Researcher: The target is an ANTAR domain-containing protein from an unclassified Mycobacterium, possibly just one domain of it. The site is mostly helical.

Target sequence: MDGDARMLDRAEGVLIALRRCTIEAAFGEIVAASKRHRIPTLRIASALVALVQGAPPDDDATAAARYEWGTLLESLPVSSERVTPS

Starting minibinder: SISLIELIRRERKNRAILRQVKQNLVKIDKIEDDLDEGDASEKSLDKLNNIKRVLVALRKSASPKLAEIIEAIIEDAEDLEKKVKKAIKKKQ

The two are predicted to dock like this:
Amino acid sequence: MDGDARMLDRAEGVLIALRRCTIEAAFGEIVAASKRHRIPTLRIASALVALVQGAPPDDDATAAARYEWGTLLESLPVSSERVTPS
Amino acid sequence: SISLIELIRRERKNRAILRQVKQNLVKIDKIEDDLDEGDASEKSLDKLNNIKRVLVALRKSASPKLAEIIEAIIEDAEDLEKKVKKAIKKKQ
Repeated sequence: MDGDARMLDRAEGVLIALRRCTIEAAFGEIVAASKRHRIPTLRIASALVALVQGAPPDDDATAAARYEWGTLLESLPVSSERVTPS
Repeated sequence: SISLIELIRRERKNRAILRQVKQNLVKIDKIEDDLDEGDASEKSLDKLNNIKRVLVALRKSASPKLAEIIEAIIEDAEDLEKKVKKAIKKKQ
């Protein structure tokens, strides 16, 4: 996989860890979210990763990611390295 | 037994298909970026036709779950193709 897919791989890893699912299931979930919100898959994957880090931009991809995964992410522990949301 | 060898071969094939699907998805997203920047052209349509041809071939070989995902991506490529055609027509 060429380097432009790295953010997609990161988003898949987040979902695999949180859902204990297969890589195909994680990939399919991101694609389905992309289709549901009409946001490119790389953009919504990047938004998921940014949301997990606690420093999401204020855009449509972030709103979509919050809709899809906000509840799933609420159970995550908070690290001292985590950026405080603005 | 022959069934274990078959399972290993199917898994390797499925992984190879998944890699190719992701590569084509990245190409689709780049064309969408080009469209958003006003850079969509007849080259964009040529790339989308090739992407669709590759995805259709991959779908035929994919597991049922992956084939369903590939179908969703083909639909996205078709939607993007319509947008690119409109953008090209608007410049003419």

Modeller: All structures and binding effects here are computed, not measured. Binder helix 1 (including positions 14 to 36) and helix 3 (including 65 to 91) face the target.

Researcher: The first round is A72D/I73Q. Ala72 grazes target Val31 and Lys35, and Ile73 packs against Phe27 and Val31.

Modeller: It ranks far worse than the start. Gln73 only brushes Val31, and Asp72 forms no salt bridge with Lys35. Polar groups probably suit this hydrophobic patch poorly.

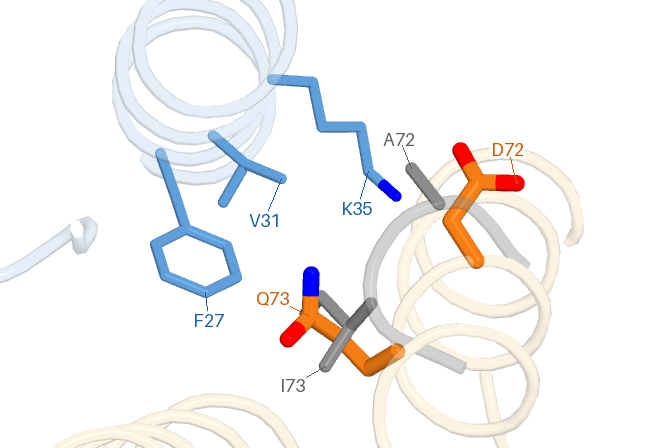
A72D/I73Q near target Phe27, Val31 and Lys35, with old side chains gray, new ones orange and the target blue. In every panel, a dashed line is a polar contact in that particular model; the description keeps to bonds found in a majority of the models.

Researcher: What about L18R/Q23E? Leu18 rests on target Phe27, while Gln23 has no steady contact.

Modeller: The pair is predicted to be helpful and enters the parent sequence. Arg18 lies against target Ile23 and Phe27 and pairs with Glu24, plausibly supplying both packing and charge. Glu23 stays free. Elsewhere, binder Asp33 and Asp36 reach target Arg43, and Leu66 meets Phe27.

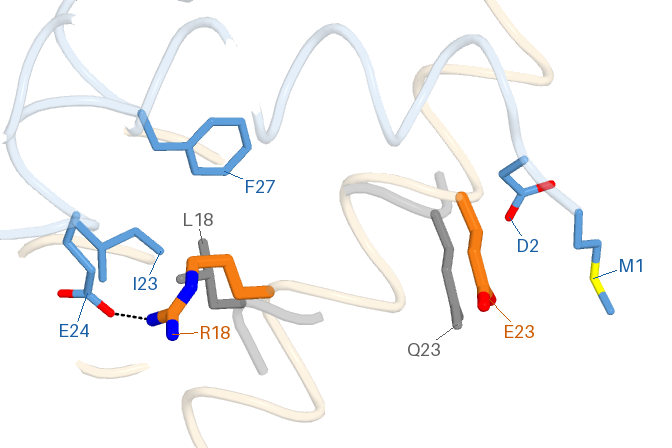
L18R/Q23E with target Ile23, Glu24 and Phe27.

Researcher: L25N/D29T? Leu25 touches target Phe27 and Thr41; Asp29 touches Leu42 and pairs with Arg43.

Modeller: This is expected to be a much weaker binder. Asn25 hydrogen-bonds to Thr41 but leaves Phe27, and Thr29 packs on Pro40 and Leu42 without the salt bridge. Either loss could matter.

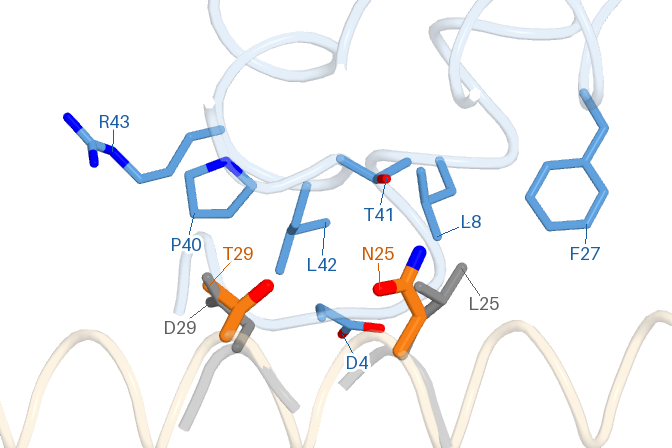
L25N/D29T with target Phe27, Thr41, Leu42 and Arg43.

Researcher: K65N/I73Y? Lys65 skims target Glu24, and Ile73 now rests on Val31.

Modeller: The calculation strongly disfavors it. Asn65 has no steady partner. Tyr73 adds contacts with target Lys35 and Thr41, but binder Leu25 loses Phe27, so the ring may crowd the interface.

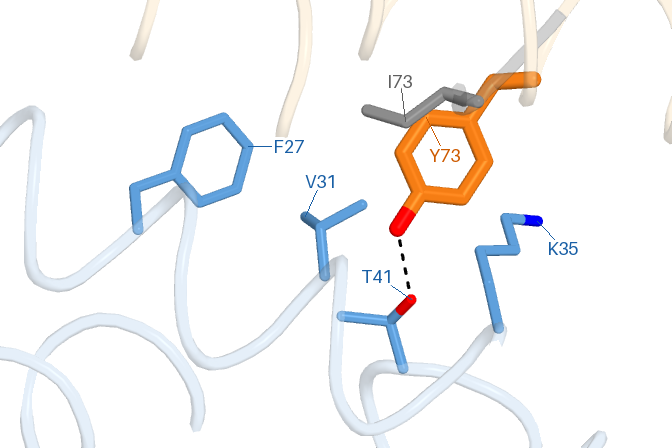
I73Y with target Phe27, Val31, Lys35 and Thr41.

Researcher: R18K/D29S changes the residues paired with target Glu24 and Arg43.

Modeller: It ranks worse. Lys18 keeps only Phe27 and Ser29 only Leu42. The lost salt bridges are a likely cause.

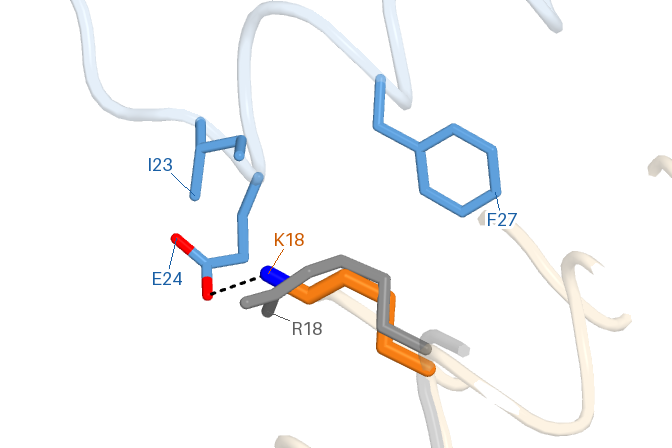
R18K with target Ile23, Glu24 and Phe27.

Researcher: R18F/D29Y/E75Q alters those same positions, plus Glu75, which pairs with target Lys35.

Modeller: Binding is predicted to be far weaker. Phe18 still packs and Tyr29 hydrogen-bonds to target Thr41, but Gln75 loses Lys35. These neutral replacements form no salt bridges, which packing apparently cannot offset.

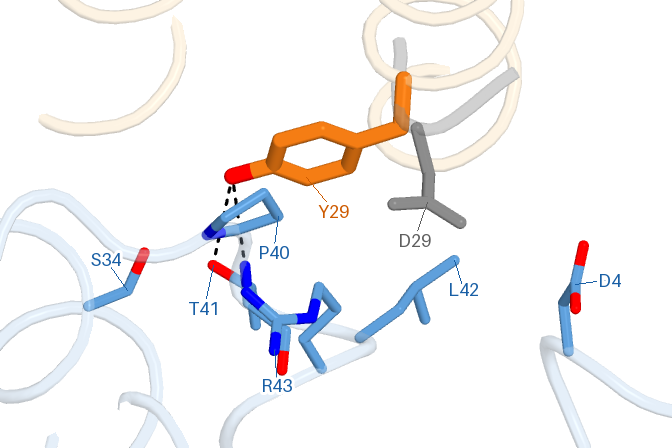
D29Y with target Pro40, Thr41, Leu42 and Arg43.

Researcher: N14F/L66V? Asn14 hydrogen-bonds to target Glu24, and Leu66 leans on Phe27.

Modeller: That is predicted to be harmful. Phe14 finds no steady partner, and Val66, perhaps too short for Phe27, merely grazes Glu24.

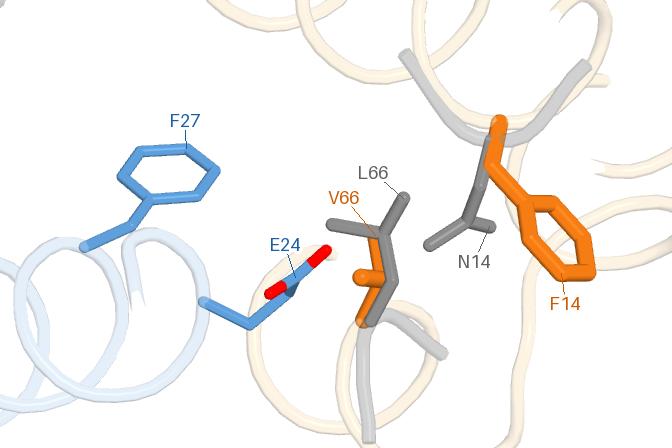
N14F/L66V with target Glu24 and Phe27.

Researcher: And K65D/L66K, where the old residues brush target Glu24 and pack against Phe27, respectively?

Modeller: It ranks far worse. Lys66 gains a salt bridge to Glu24 but gives up Phe27, seemingly a poor trade. Asp65 makes no lasting contact.

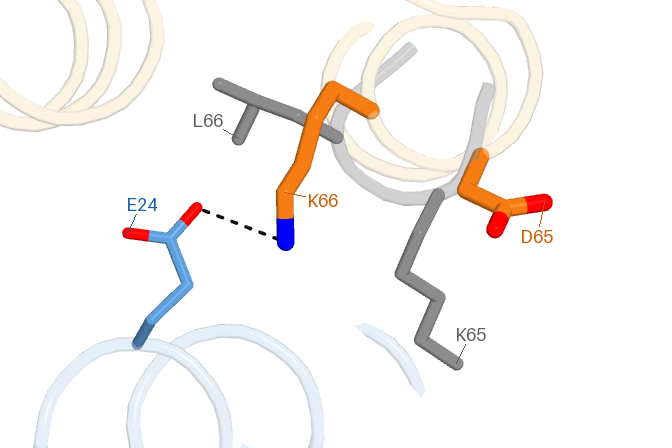
K65D/L66K near target Glu24, with the old binder laid onto the new pose.

Researcher: V26Y/D29L/A72I? Val26 sits on target Ala5 and Leu42, Asp29 pairs with Arg43, and Ala72 grazes Val31 and Lys35.

Modeller: A much weaker binder is expected. All three new side chains pack against the target, but Leu29 cannot pair with Arg43 and binder Leu25 leaves Phe27. The added bulk may disturb the fit.

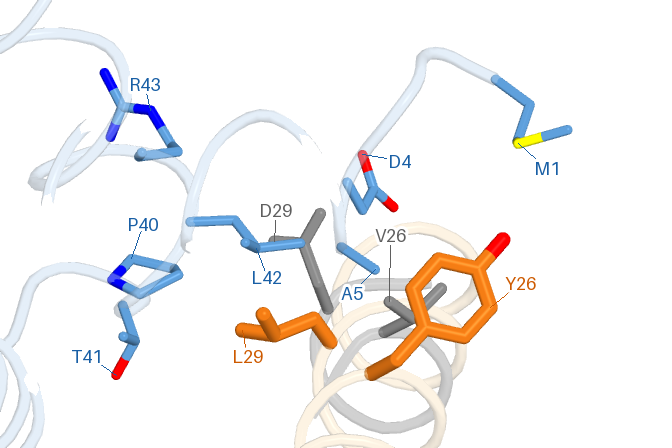
V26Y/D29L with target Asp4, Ala5, Pro40, Leu42 and Arg43.

Researcher: K65H/L66F/E75Y? The old residues meet target Glu24, Phe27 and Lys35, respectively.

Modeller: These are heavily disfavored by the calculation. Phe66 packs on Glu24 and Phe27, but binder Arg18 loses Phe27, His65 is unengaged, and Tyr75 hardly reaches Lys35. Crowding and lost charge pairs could both contribute.

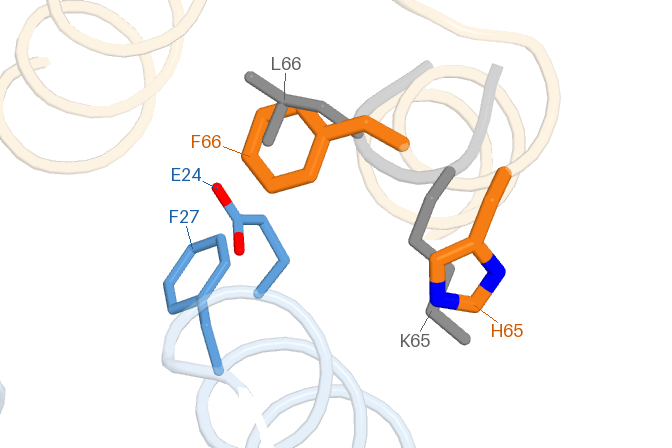
K65H/L66F with target Glu24 and Phe27.

Researcher: L25H/L66I? Both leucines touch target Phe27, and Leu25 also meets Thr41.

Modeller: It ranks far worse, and the binder's placement is too uncertain for contacts to explain why.

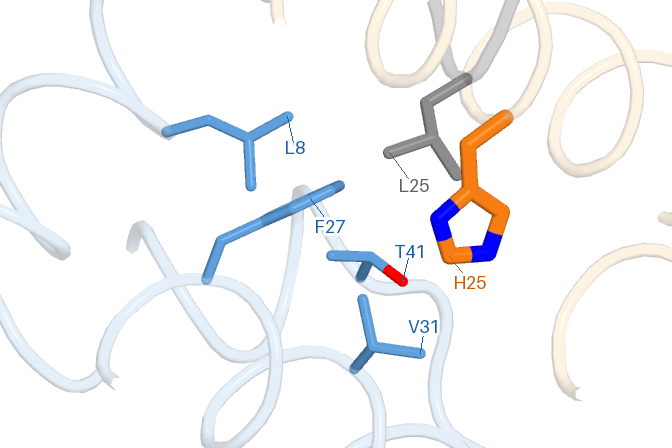
L25H with target Leu8, Phe27, Val31 and Thr41.

Researcher: V26A/E32G/I73V? Val26 contacts target Ala5 and Leu42, Glu32 contacts Pro40, and Ile73 contacts Val31.

Modeller: This is predicted to bind more weakly. Val73 keeps Val31, but Ala26 only skims the surface and Gly32 loses Pro40. Packing probably thins, and glycine may loosen the helix.

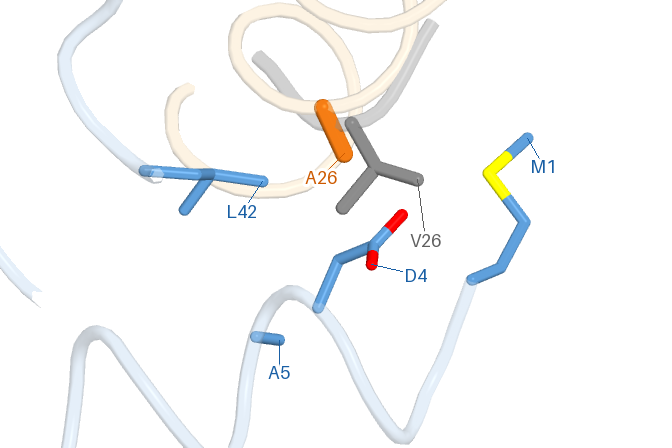
V26A with target Asp4, Ala5 and Leu42.

Researcher: K22H/I69T? Lys22 packs on target Leu8 and Phe27 and pairs with Asp9 and Glu12. Ile69 covers Phe27, Gly28 and Val31.

Modeller: The calculation favors it, so it becomes the parent sequence. Both positions keep their packing, and His22 hydrogen-bonds to Glu12. Binder Arg18 moves from Glu24 to Asp9 and Glu12, and Arg19 also reaches Asp9. That rearrangement may help, although Asp33 and Asp36 lose target Arg43. Neither mutation can be credited alone.

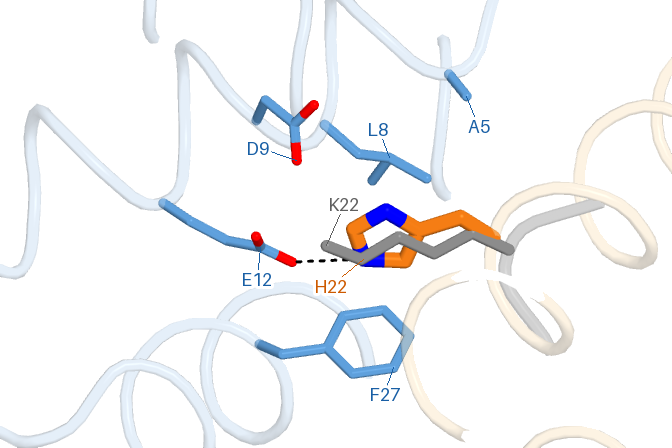
K22H with target Leu8, Asp9, Glu12 and Phe27.

Researcher: R18K/K65H? Arg18 now pairs with target Asp9 and Glu12 and packs on Ile23 and Phe27. Lys65 lies against Glu24.

Modeller: A weaker binder is expected. Lys18 keeps all but Asp9, binder Arg19 loses Asp9 too, and His65 moves to target Ala25. Arginine's broader charged group may serve these acids better.

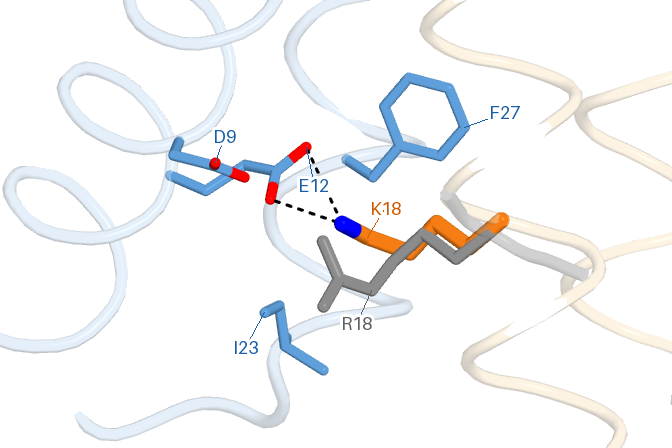
R18K with target Asp9, Glu12, Ile23 and Phe27.

Researcher: R19F/H22E/L25E? Arg19 pairs with target Asp9, His22 bonds to Glu12, and both His22 and Leu25 cover Leu8 and Phe27.

Modeller: The set is predicted to be very harmful. The binder shifts: Phe19 lands on target Asp4 and Ala5, and both glutamates end up at Thr41, off Phe27. Negative charge probably suits a hydrophobic patch ringed by acids badly.

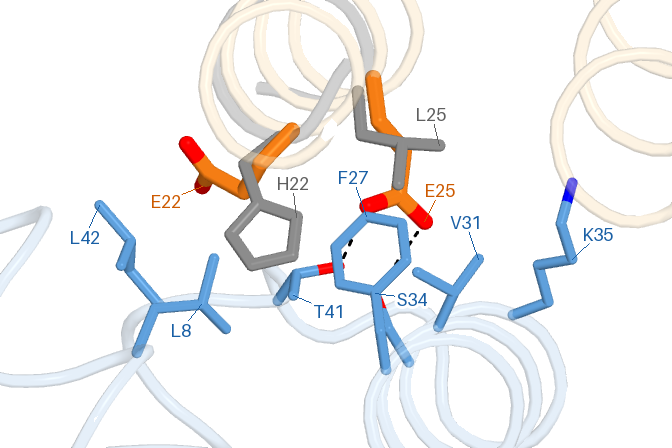
H22E/L25E near target Leu8, Phe27 and Thr41, with the old binder laid onto the new pose.

Researcher: D76I/K83E/K91R? Asp76 pairs with target Lys35; neither lysine has a steady contact.

Modeller: It is predicted to bind more tightly and is carried forward. Ile76 packs against Lys35, presumably along its hydrocarbon stem, while binder Glu75 supplies the opposite charge. Arg18 returns to target Glu24. Glu83 and Arg91 stay off the target, but indirect effects remain possible.

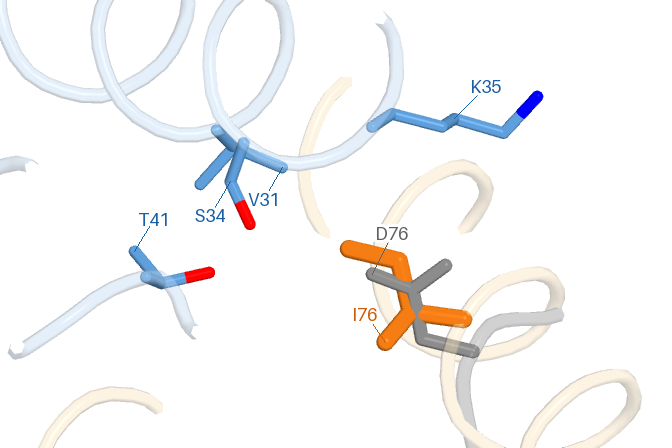
D76I with target Val31, Ser34, Lys35 and Thr41.

Researcher: H22Q/D29W? His22 touches target Leu8, Phe27 and Glu12, and Asp29 rests on Leu42.

Modeller: It ranks far worse. Gln22 keeps the packing but loses the Glu12 hydrogen bond. Trp29 spreads across target Asp4, Leu8, Thr41 and Leu42, apparently displacing binder Leu25 and Val26 from some of their contacts.

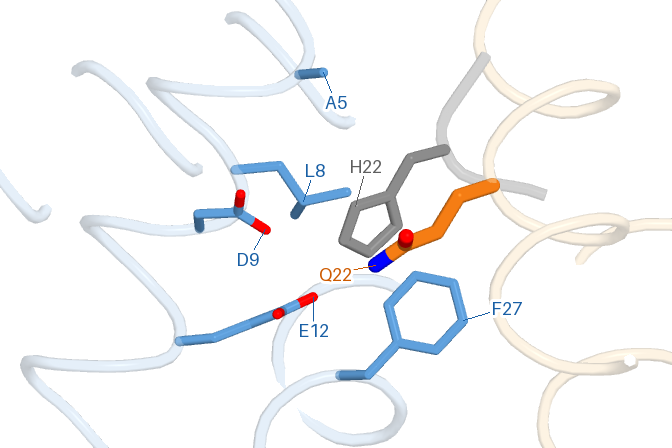
H22Q with target Leu8, Asp9, Glu12 and Phe27.

Researcher: Which design is best overall?

Modeller: The one combining L18R/Q23E, K22H/I69T and D76I/K83E/K91R. It ranks far better than the start, with a confidently predicted interface.

Final sequence: SISLIELIRRERKNRAIRRQVHENLVKIDKIEDDLDEGDASEKSLDKLNNIKRVLVALRKSASPKLAETIEAIIEIAEDLEKEVKKAIKKRQ

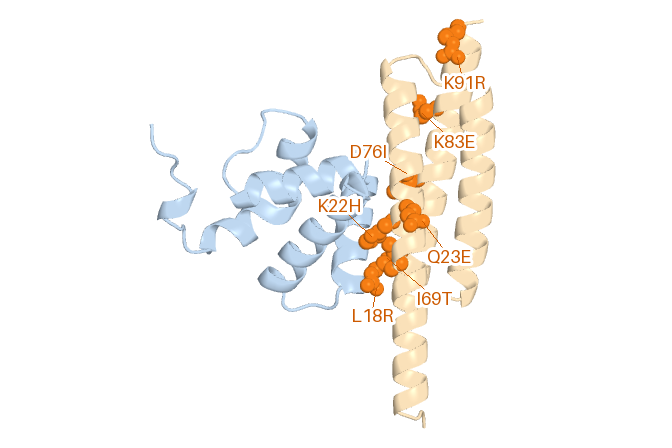
The final complex, with the target pale blue, the binder pale orange and changed side chains as orange spheres.

Researcher: What does this target want from a binder?

Modeller: The predictions favor covering target Phe27 and neighboring Leu8 and Val31 with medium-sized side chains: binder Val21, His22, Leu25, Leu66, Thr69 and Ile73. Val26 extends the packing to target Leu42.

Around that patch, they favor binder Arg18, Asn14 and His22 facing the target's acids, aspartates at 29, 33 and 36 near its Arg43, and Glu75 with Ile76 at its Lys35.

They disfavor designs with polar replacements at 25 or 73, large rings at 29, 66 or 73, or lysine at 18. Because these mutations come in groups, each single preference is an inference.